Tuning a minibinder against a peptidase M15A domain

The starting design is a 66-residue minibinder that meets its target, a peptidase M15A C-terminal domain-containing protein, with three helices and nearby loops.

Target sequence: MNLSPHFTLDELTHTDHRQFDNTPNASEMANLVRLAAFLEDVKTVLGGKPVMINSAFRCKQVNDAVGSRDTSQHRIGCAADIRVPGMTPDEVVKAVRAAGLGYDQIIREFDRWTHISIPNNPEDKPRQQALIIDRSGTRQYA

Starting binder: RHVDLSNLRSREGKRDLMRFILDYLAREESGEASEANATPNEREALRALQAWDEDDIEEAKALAAQ

Predicted structure:
């Protein structure tokens, strides 16, 4: 099922923890539709390059299994961890920021993937928080 | 090299994964490890780390340093 032209429900609910039913409820589904639309904007900003989804929606059981906090935006369908073939996470973060997109968080993680999120509620102003997480810890983008 | 990924909500699970990842990243920096020669367990560990937010990472680093 396509939630947007390039992003499917299957890829936004994919998990390595297949023993759990990772099916979003109605509220979480509405968030995933918003997230897919936002990821289309990201894809456009990146020149139409493939945006690969490492992980997006995580139900509570999947989220617990990977050791993430209950407050993770992945829990409610508002976050994705992505890779863009041919671009580093730093390049992705810089391009998205330069375009002024309304992300809630964007994070360069260990120079291996990019975490990106939208606000939990559609009416909230995006935080536009940009972070680097690596061996040194957490710091803000300049 | 192998890390147990069955209990990542626990303090021990977070400590052990963070220690494993820091060791892996150090070996990758030195050229001893790479995506091409990563074991299935190493790949799974990196995917699990991907799920952690900044608070999870800070907690795990503190536990790993004990």
């Amino acid at each position: 099922m396509n939630l947007s032209p390039h992003f499917t429900l299957d890829e936004l609910t994919h998990t390595d923890h297949r023993q759990f039913d990772n099916t979003p409820n109605a509220s979480e589904m509405a968030n995933l539709v918003r997230l897919a639309a936002f990821l289309e904007d990201v894809k456009t900003v990146l020149g139409g390059k493939p945006v690969m989804i490492n992980s997006a929606f995580r139900c509570k059981q999947v989220n617990d299994a990977v050791g993430s906090r209950d407050t993770s935006q992945h829990r409610i369908g508002c976050a994705a961890d992505i890779r863009v073939p041919g671009m580093t996470p730093d390049e992705v973060v810089k391009a998205v920021r330069a375009a002024g997109l309304g992300y809630d968080q964007i994070i360069r993680e260990f120079d291996r993937w990019t975490h990106i999120s939208i606000p939990n509620n559609p009416e909230d102003k995006p935080r536009q928080q940009a972070l680097i997480i690596d061996r040194s810890g957490t710091r803000q983008y300049a | 090299r192998h890390v147990d990924l069955s209990n990542l909500r626990s303090r021990e699970g977070k400590r052990d994964l963070m220690r494993f990842i820091l060791d892996y990243l150090a070996r990758e920096e030195s050229g001893e490890a790479s995506e091409a020669n990563a074991t299935p367990n190493e790949r799974e560990a990196l995917r699990a780390l991907q799920a952690w937010d900044e608070d999870d990472i800070e907690e795990a680093k503190a536990l790993a340093a004990q």

The binder's first helix lies against target Phe110, Arg112 and Arg135. Its second crosses target Asn54, Asp81 and Trp113 and reaches Val66. Its third presents acidic side chains to target Arg69 and also touches the region from Ile133 to Thr138.

All structures here, and all verdicts on whether binding rises, falls or holds, are computed rather than measured. Each mutant is made from the working design, the best binder so far, and replaces it only if predicted to be better.

1. If the binder carried L8E, would its binding get stronger? Prediction: no, it would weaken greatly. Binder Leu8, in a loop, rests on target Val66, and with glutamate there the model finds no reliable bound arrangement. A charged group is probably a poor substitute for leucine against this nonpolar side chain.

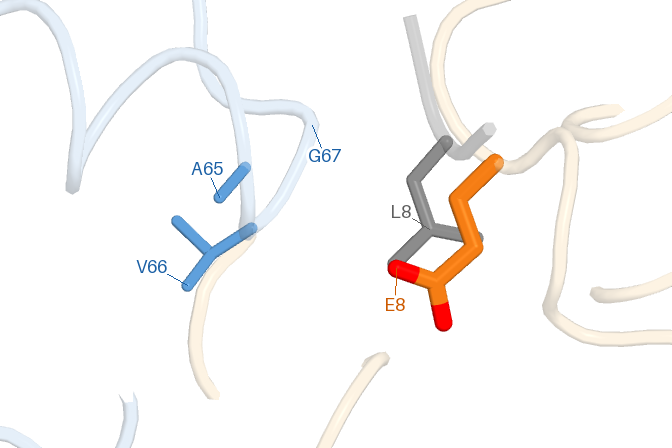
L8E beside target Ala65, Val66 and Gly67, with the old side chain gray, the new one orange and target residues blue. Only one of the repeated predictions is pictured each time, with dashes for its possible hydrogen bonds; the text follows the consensus of the predictions, so the two can differ.

2. Would L49K be a step backward for this binder? Prediction: yes, binding worsens sharply. Leu49, in the binder's second helix, sits against target Phe110 and Trp113. The lysine mutant cannot be placed with confidence, plausibly because covering these aromatic rings would force its charge away from water.

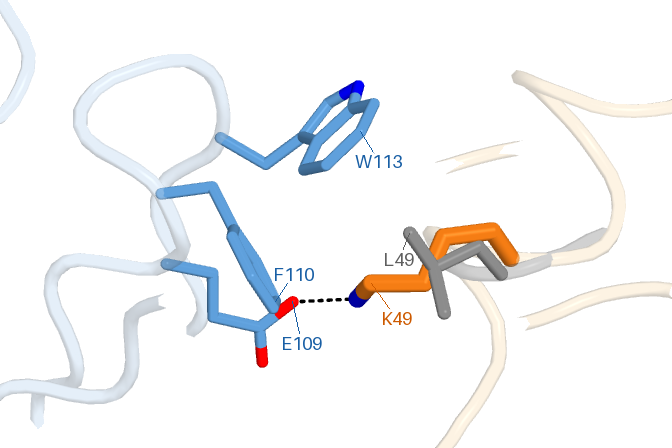
L49K with target Glu109, Phe110 and Trp113.

3. Does E29D weaken or strengthen binding? Prediction: neither; it is about steady. Binder Glu29, in the first helix, forms a salt bridge with target Arg135, and the shorter aspartate still reaches it. Binder Leu46 loses touch with target Arg112, at little apparent cost. The working design keeps Glu29.

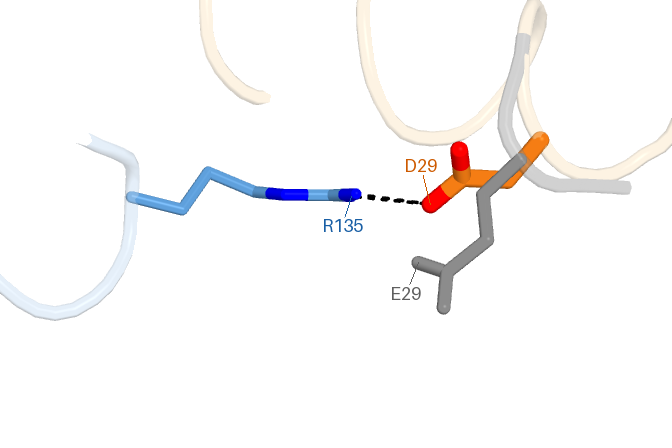
E29D with target Arg135.

4. Do Q50S and D55W together reduce the binder's hold? Prediction: no, the hold is essentially unaffected. Binder Gln50, in the second helix, hydrogen-bonds to target Asn54 and lies against Asp81 and Trp113; serine touches only Trp113. In the third helix, Trp55 leans on target Arg69 as Asp55 did, but without the backbone hydrogen bond, and binder Asp56 and Glu59 lose their salt bridges to that arginine. The contacts do not explain why these losses cost so little. Neither change is kept.

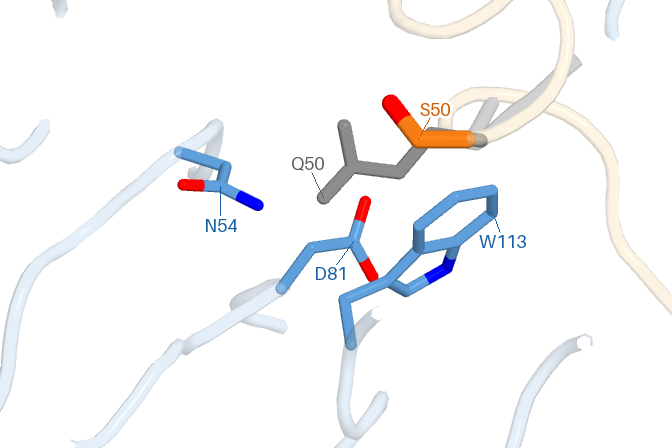
Q50S with target Asn54, Asp81 and Trp113.

5. With L46K, would the binder hold more strongly? Prediction: no, it would weaken instead. Leu46, in the binder's second helix, lies against target Arg112, while the lysine mutant has no dependable modelled position. Repulsion between the two positive charges is a likely reason.

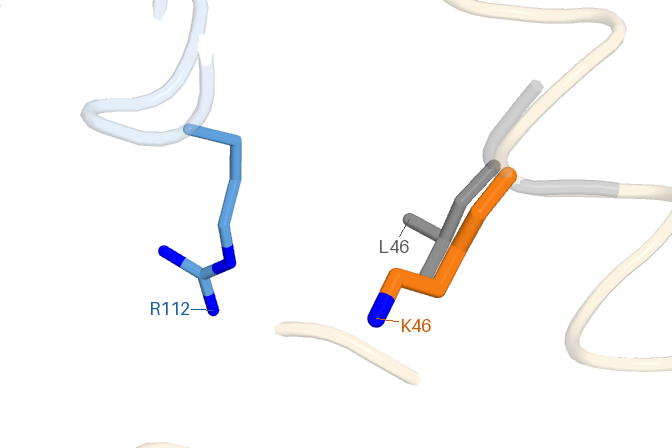
L46K with target Arg112.

6. Would L46W with D56I be a step backward? Prediction: no, a step forward. Where binder Leu46 reaches only target Arg112, tryptophan also covers Phe110 and Trp113, and its broad ring is well suited to both aromatic and arginine neighbours. In the third helix, Ile56 gives up aspartate's salt bridge to target Arg69 but nestles against Ser68 and Arg69, while binder Asp55 takes up the charge pairing. Binder Arg9 also leaves target Lys60, a like charge, and loses its salt bridge to Asp70. The credit cannot be divided, and both changes enter the working design.

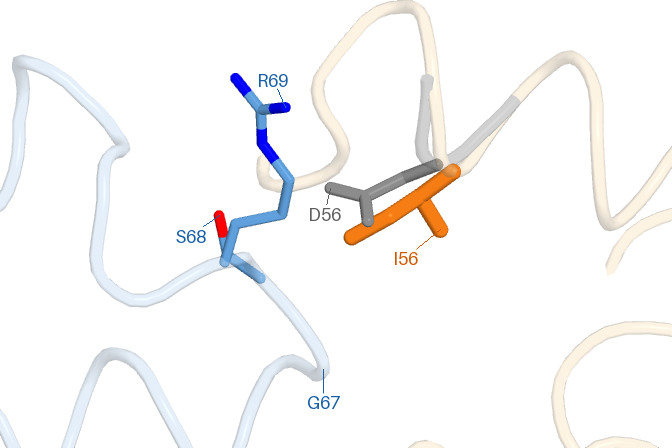
D56I with target Gly67, Ser68 and Arg69.

7. Do L22V, L25K and Q50V weaken or strengthen binding? Prediction: they weaken it greatly. Binder Leu22 and Leu25, in the first helix, lie along target Arg135, with Leu25 also on Phe110, and binder Gln50 hydrogen-bonds to target Asn54. No trustworthy complex emerges for the mutant. Lysine beside an arginine is suspect, but the valines are shorter than the residues they replace and less comfortable in helices, so any of the three could contribute.

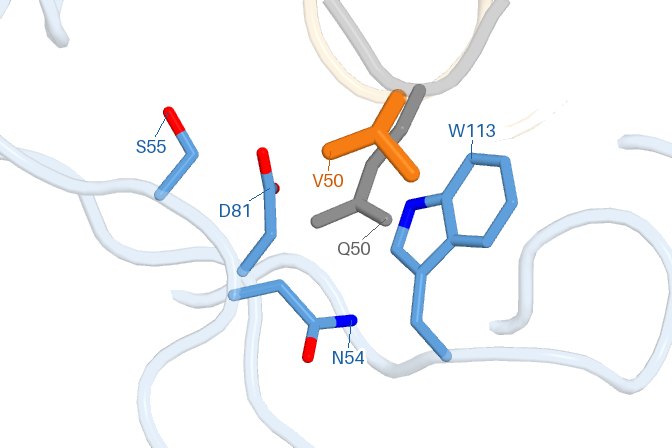
Q50V with target Asn54, Ser55, Asp81 and Trp113.

8. Do E29W, A48I and W52Y reduce how well the binder holds on? Prediction: yes, the hold is much reduced. Beforehand, binder Glu29 pairs with target Arg135, Ala48 in the second helix grazes target Val66, and the loop residue Trp52 hydrogen-bonds to that valine's backbone. Afterward, the binder's placement is uncertain. Tryptophan cannot supply the salt bridge, which may matter, though the other changes could share the blame.

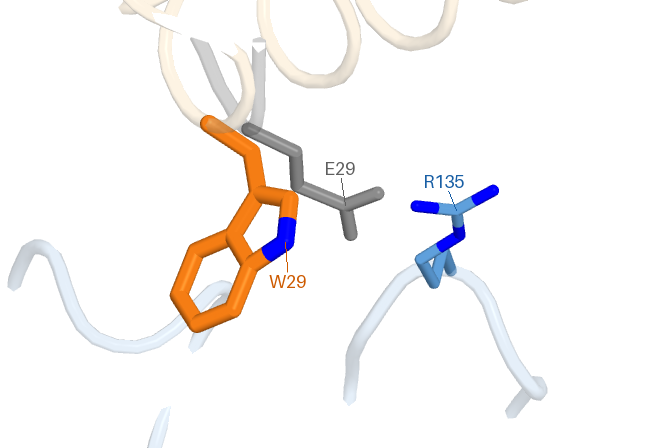
E29W with target Arg135, the mutant laid onto the earlier design's pose.

9. If the binder carried E35K, A48L and K61E, would binding get stronger? Prediction: no, it would stay about the same. Binder Glu35, in a loop, pairs with target Arg83, whereas lysine finds no lasting partner. Leu48 makes fuller contact with target Val66 than alanine does. In the third helix, Lys61 hydrogen-bonds to the backbone of target Arg135 and Ser136, but glutamate only brushes that region. Gains and losses may cancel, and none of the changes is kept.

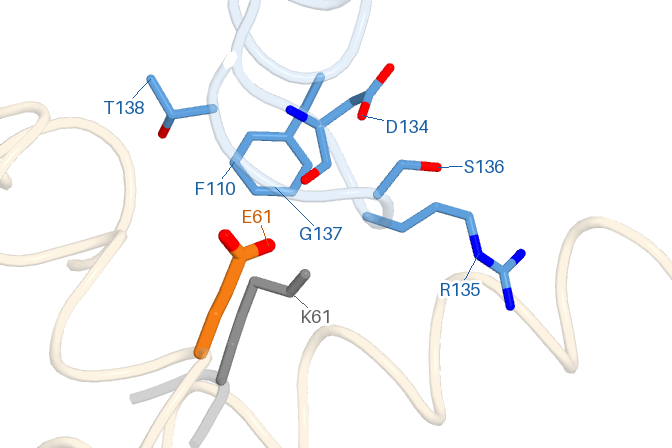
K61E with target Phe110 and the stretch from Asp134 to Thr138.

10. Would L25W, W46Y and Q50W be a step backward? Prediction: yes, binding worsens severely. These changes replace binder Leu25 at target Phe110 and Arg135, Trp46 at Phe110, Arg112 and Trp113, and Gln50 at Asn54, Asp81 and Trp113. The model cannot settle on a bound position. Two new tryptophans may crowd the interface, and tyrosine offers less surface than Trp46, but the effects are not separated.

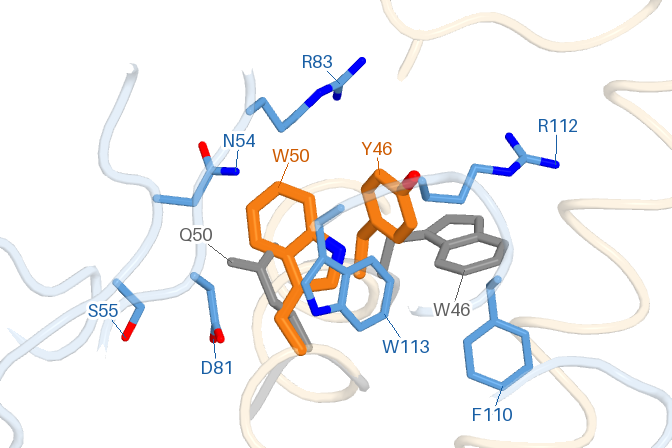
Q50W and W46Y with target residues including Asn54, Asp81, Phe110, Arg112 and Trp113.

11. Does K61M weaken or strengthen binding? Prediction: it strengthens it. Binder Lys61's hydrogen bonds to the target backbone give way to methionine lying against target Arg135. A flexible, nonpolar chain can follow arginine's hydrocarbon stem without bringing a positive charge near it, which may outweigh the lost bonds. Elsewhere, binder Asp53 gains a hydrogen bond to target Ser72, and binder Glu58 loses one to the backbone of target Thr138. Met61 joins the working design.

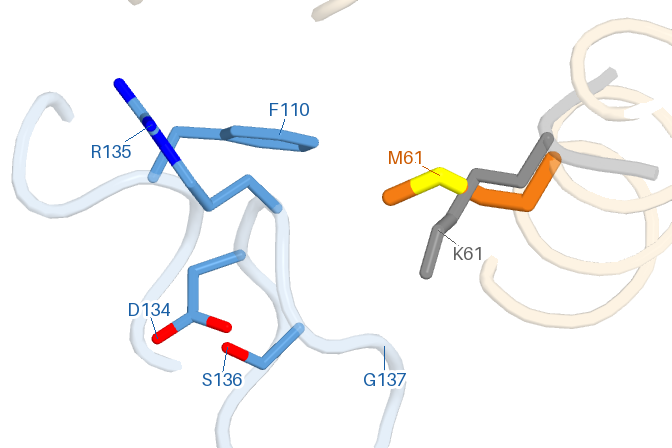
K61M with target Phe110, Asp134, Arg135, Ser136 and Gly137.

12. Does L25F loosen the binder's hold? Prediction: yes, the hold is reduced. Phenylalanine touches target Phe110 and Arg135 just as binder Leu25 does, and binder Trp52 even adds contact with target Gly67. The contacts alone give no explanation; perhaps a rigid ring fits this space less well than leucine.

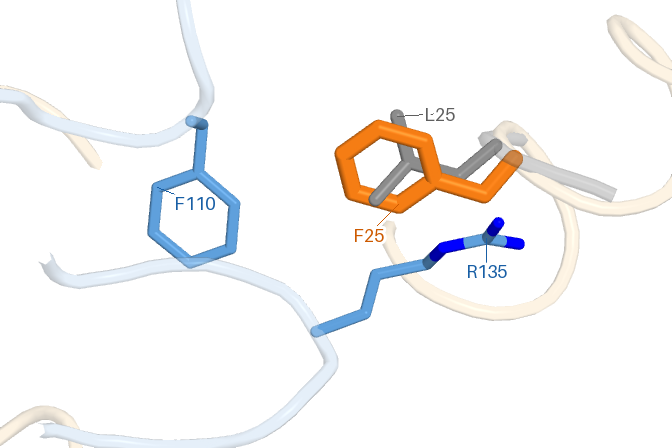
L25F with target Phe110 and Arg135.

13. With Q50W alone, would binding get stronger? Prediction: no, it would weaken. Tryptophan keeps binder Gln50's neighbours, target Asn54, Asp81 and Trp113, but hydrogen-bonds to Asp81 instead of Asn54. Binder Leu25 also loses contact with target Arg135, suggesting that the bulky ring shifts the fit some distance away.

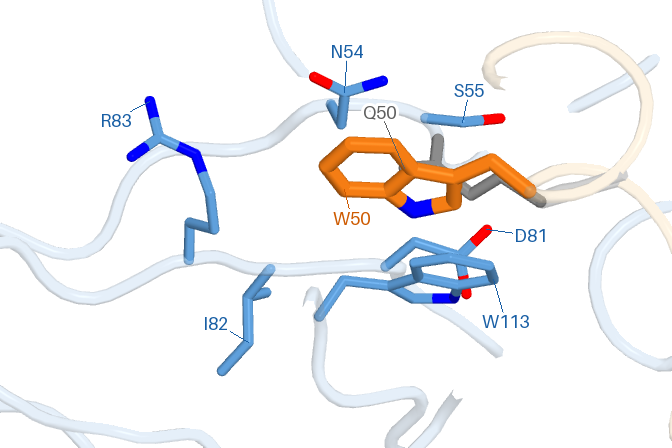
Q50W with target residues including Asn54, Asp81, Arg83 and Trp113.

14. Would W46L with M61K be a step backward? Prediction: yes, a large one. Binder Leu46 touches only target Arg112, giving up tryptophan's contacts with Phe110 and Trp113. Binder Lys61 trades methionine's contact with target Arg135 for Gly137 and a hydrogen bond to the Ser136 backbone. Position 61 has already mattered on its own, and the size of this drop suggests that Trp46 contributes too. Ile56, still present, does not make up the loss.

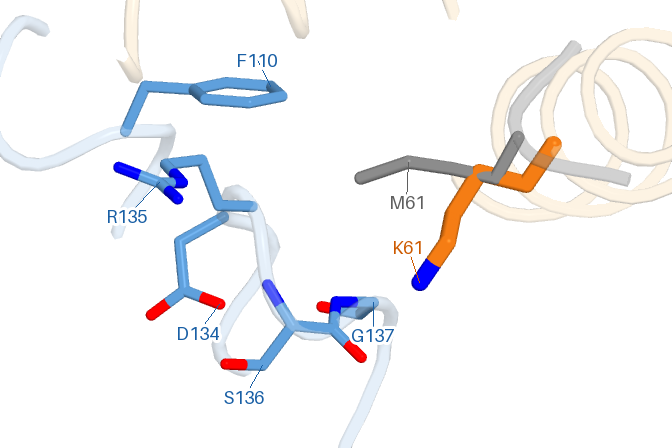
M61K with target Phe110, Asp134, Arg135, Ser136 and Gly137.

15. Do R47Y, A51W and W52Y weaken or strengthen binding? Prediction: they weaken it. In the binder's second helix, Tyr47 still touches target Asp16 but cannot form Arg47's salt bridge, while Trp51 extends alanine's contacts to target Ser55 and Ser68. Binder Tyr52 rests on target Val66 without Trp52's hydrogen bond to its backbone. The added bulk, and a new salt bridge from binder Glu35 to target Arg112, apparently fail to repay the lost polar links.

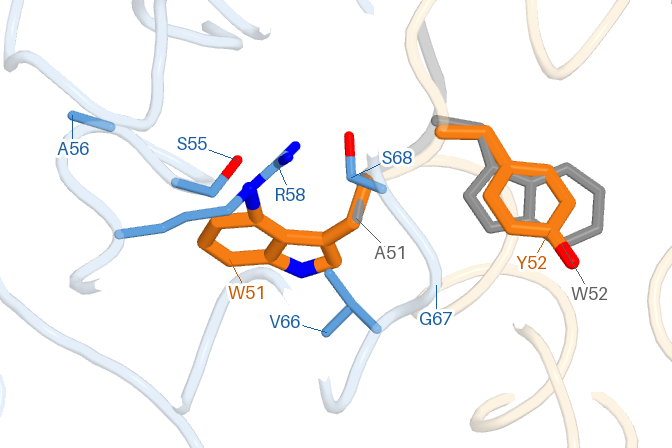
A51W and W52Y with target residues including Ser55, Arg58, Val66 and Ser68.

16. Do E29D, Q50E and A51Q reduce the binder's hold? Prediction: no, the hold becomes firmer. Binder Asp29 preserves the salt bridge to target Arg135. Glu50 keeps glutamine's hydrogen bond to target Asn54 and its other contacts, although it brings a negative charge close to target Asp81. Gln51 retains alanine's contact with target Val66 and backbone hydrogen bond to Arg58, and adds a side-chain bond to that arginine. E29D made little difference alone earlier, so the gain probably involves position 50, 51 or both. All three changes enter the working design.

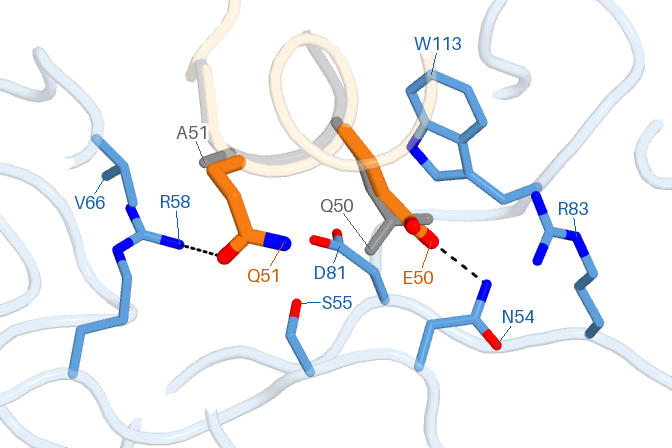
Q50E and A51Q with target residues including Asn54, Arg58, Val66, Asp81 and Trp113.

17. If the binder carried E50H and M61N, would binding get stronger? Prediction: no, it would weaken greatly. Binder His50 stays against target Asn54, Asp81 and Trp113 but lacks glutamate's hydrogen bond to Asn54. The short, polar Asn61 leaves target Arg135 and merely skims Asp134 and Gly137. Either loss could matter, and a new hydrogen bond from binder Gln51 to target Ser55 does not compensate.

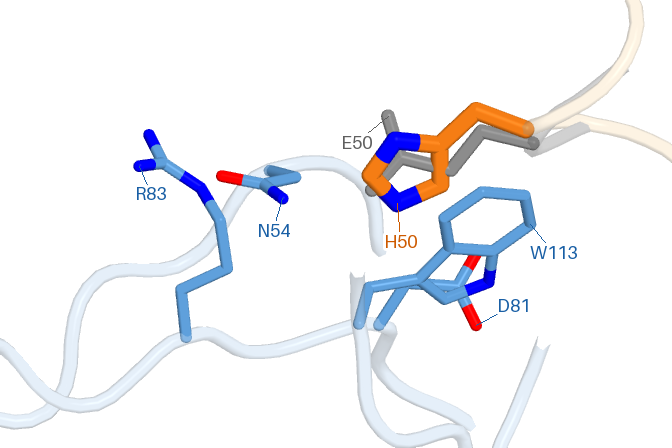
E50H with target Asn54, Asp81, Arg83 and Trp113.

18. Would L25Y be a step backward? Prediction: yes, binding worsens. Tyrosine keeps binder Leu25's contacts with target Phe110 and Arg135 and adds a hydrogen bond to the Phe110 backbone. As with phenylalanine, the contacts do not explain the decline, which again hints that shape matters more here than an extra bond.

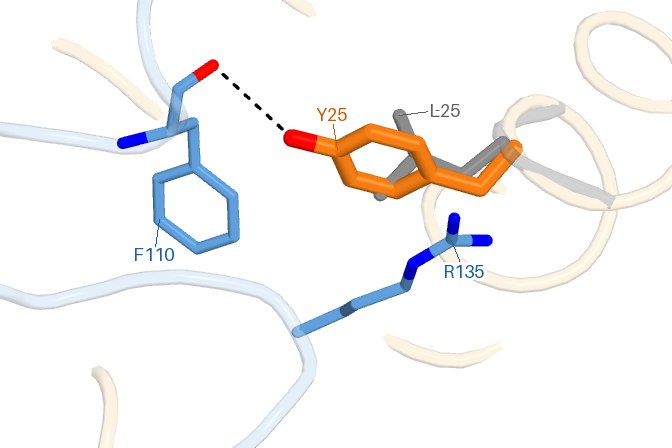
L25Y with target Phe110 and Arg135.

The best design overall is mutant 16, which differs from the start by E29D, L46W, Q50E, A51Q, D56I and K61M. It is predicted to bind far better than the starting design, and its interface is modelled with confidence.

Final binder: RHVDLSNLRSREGKRDLMRFILDYLAREDSGEASEANATPNEREAWRALEQWDEDIIEEAMALAAQ

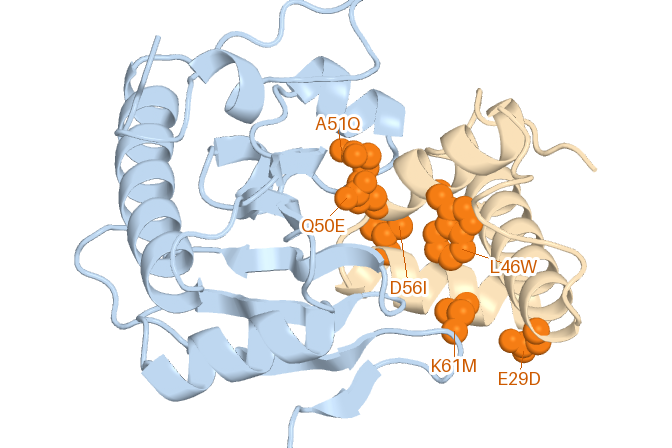
The whole final complex, with the target pale blue, the binder pale orange and side chains that differ from the start as orange spheres.

What does this target want from a binder? The predictions favor nonpolar cover over target Phe110 and Trp113, supplied by binder Leu49 and Trp46, with Leu25 and Ile57 also on Phe110. Binder Leu8 covers target Val66. Around the target's arginines, they favor nonpolar side chains paired with nearby acids: binder Leu22, Leu25 and Met61 with an acid at 29 for Arg135, Trp46 with Glu28 for Arg112, and Ile56 with Asp55 and Glu59 for Arg69.

At the binder's polar positions, the favored design has Arg47 pairing with target Asp16, Glu50 hydrogen-bonding to target Asn54, Gln51 to target Arg58, and Trp52 to the backbone of target Val66. Those preferences are less certain, since they rest mostly on combined changes, and serine at 50 is tolerated in one pairing.

The predictions argue against glutamate at binder position 8, lysine at 46 or 49, lysine in place of Met61, and aromatic rings at 25 or tryptophan at 50. Throughout, they favor a side chain whose shape and charge suit its neighbours over one that simply makes more contacts.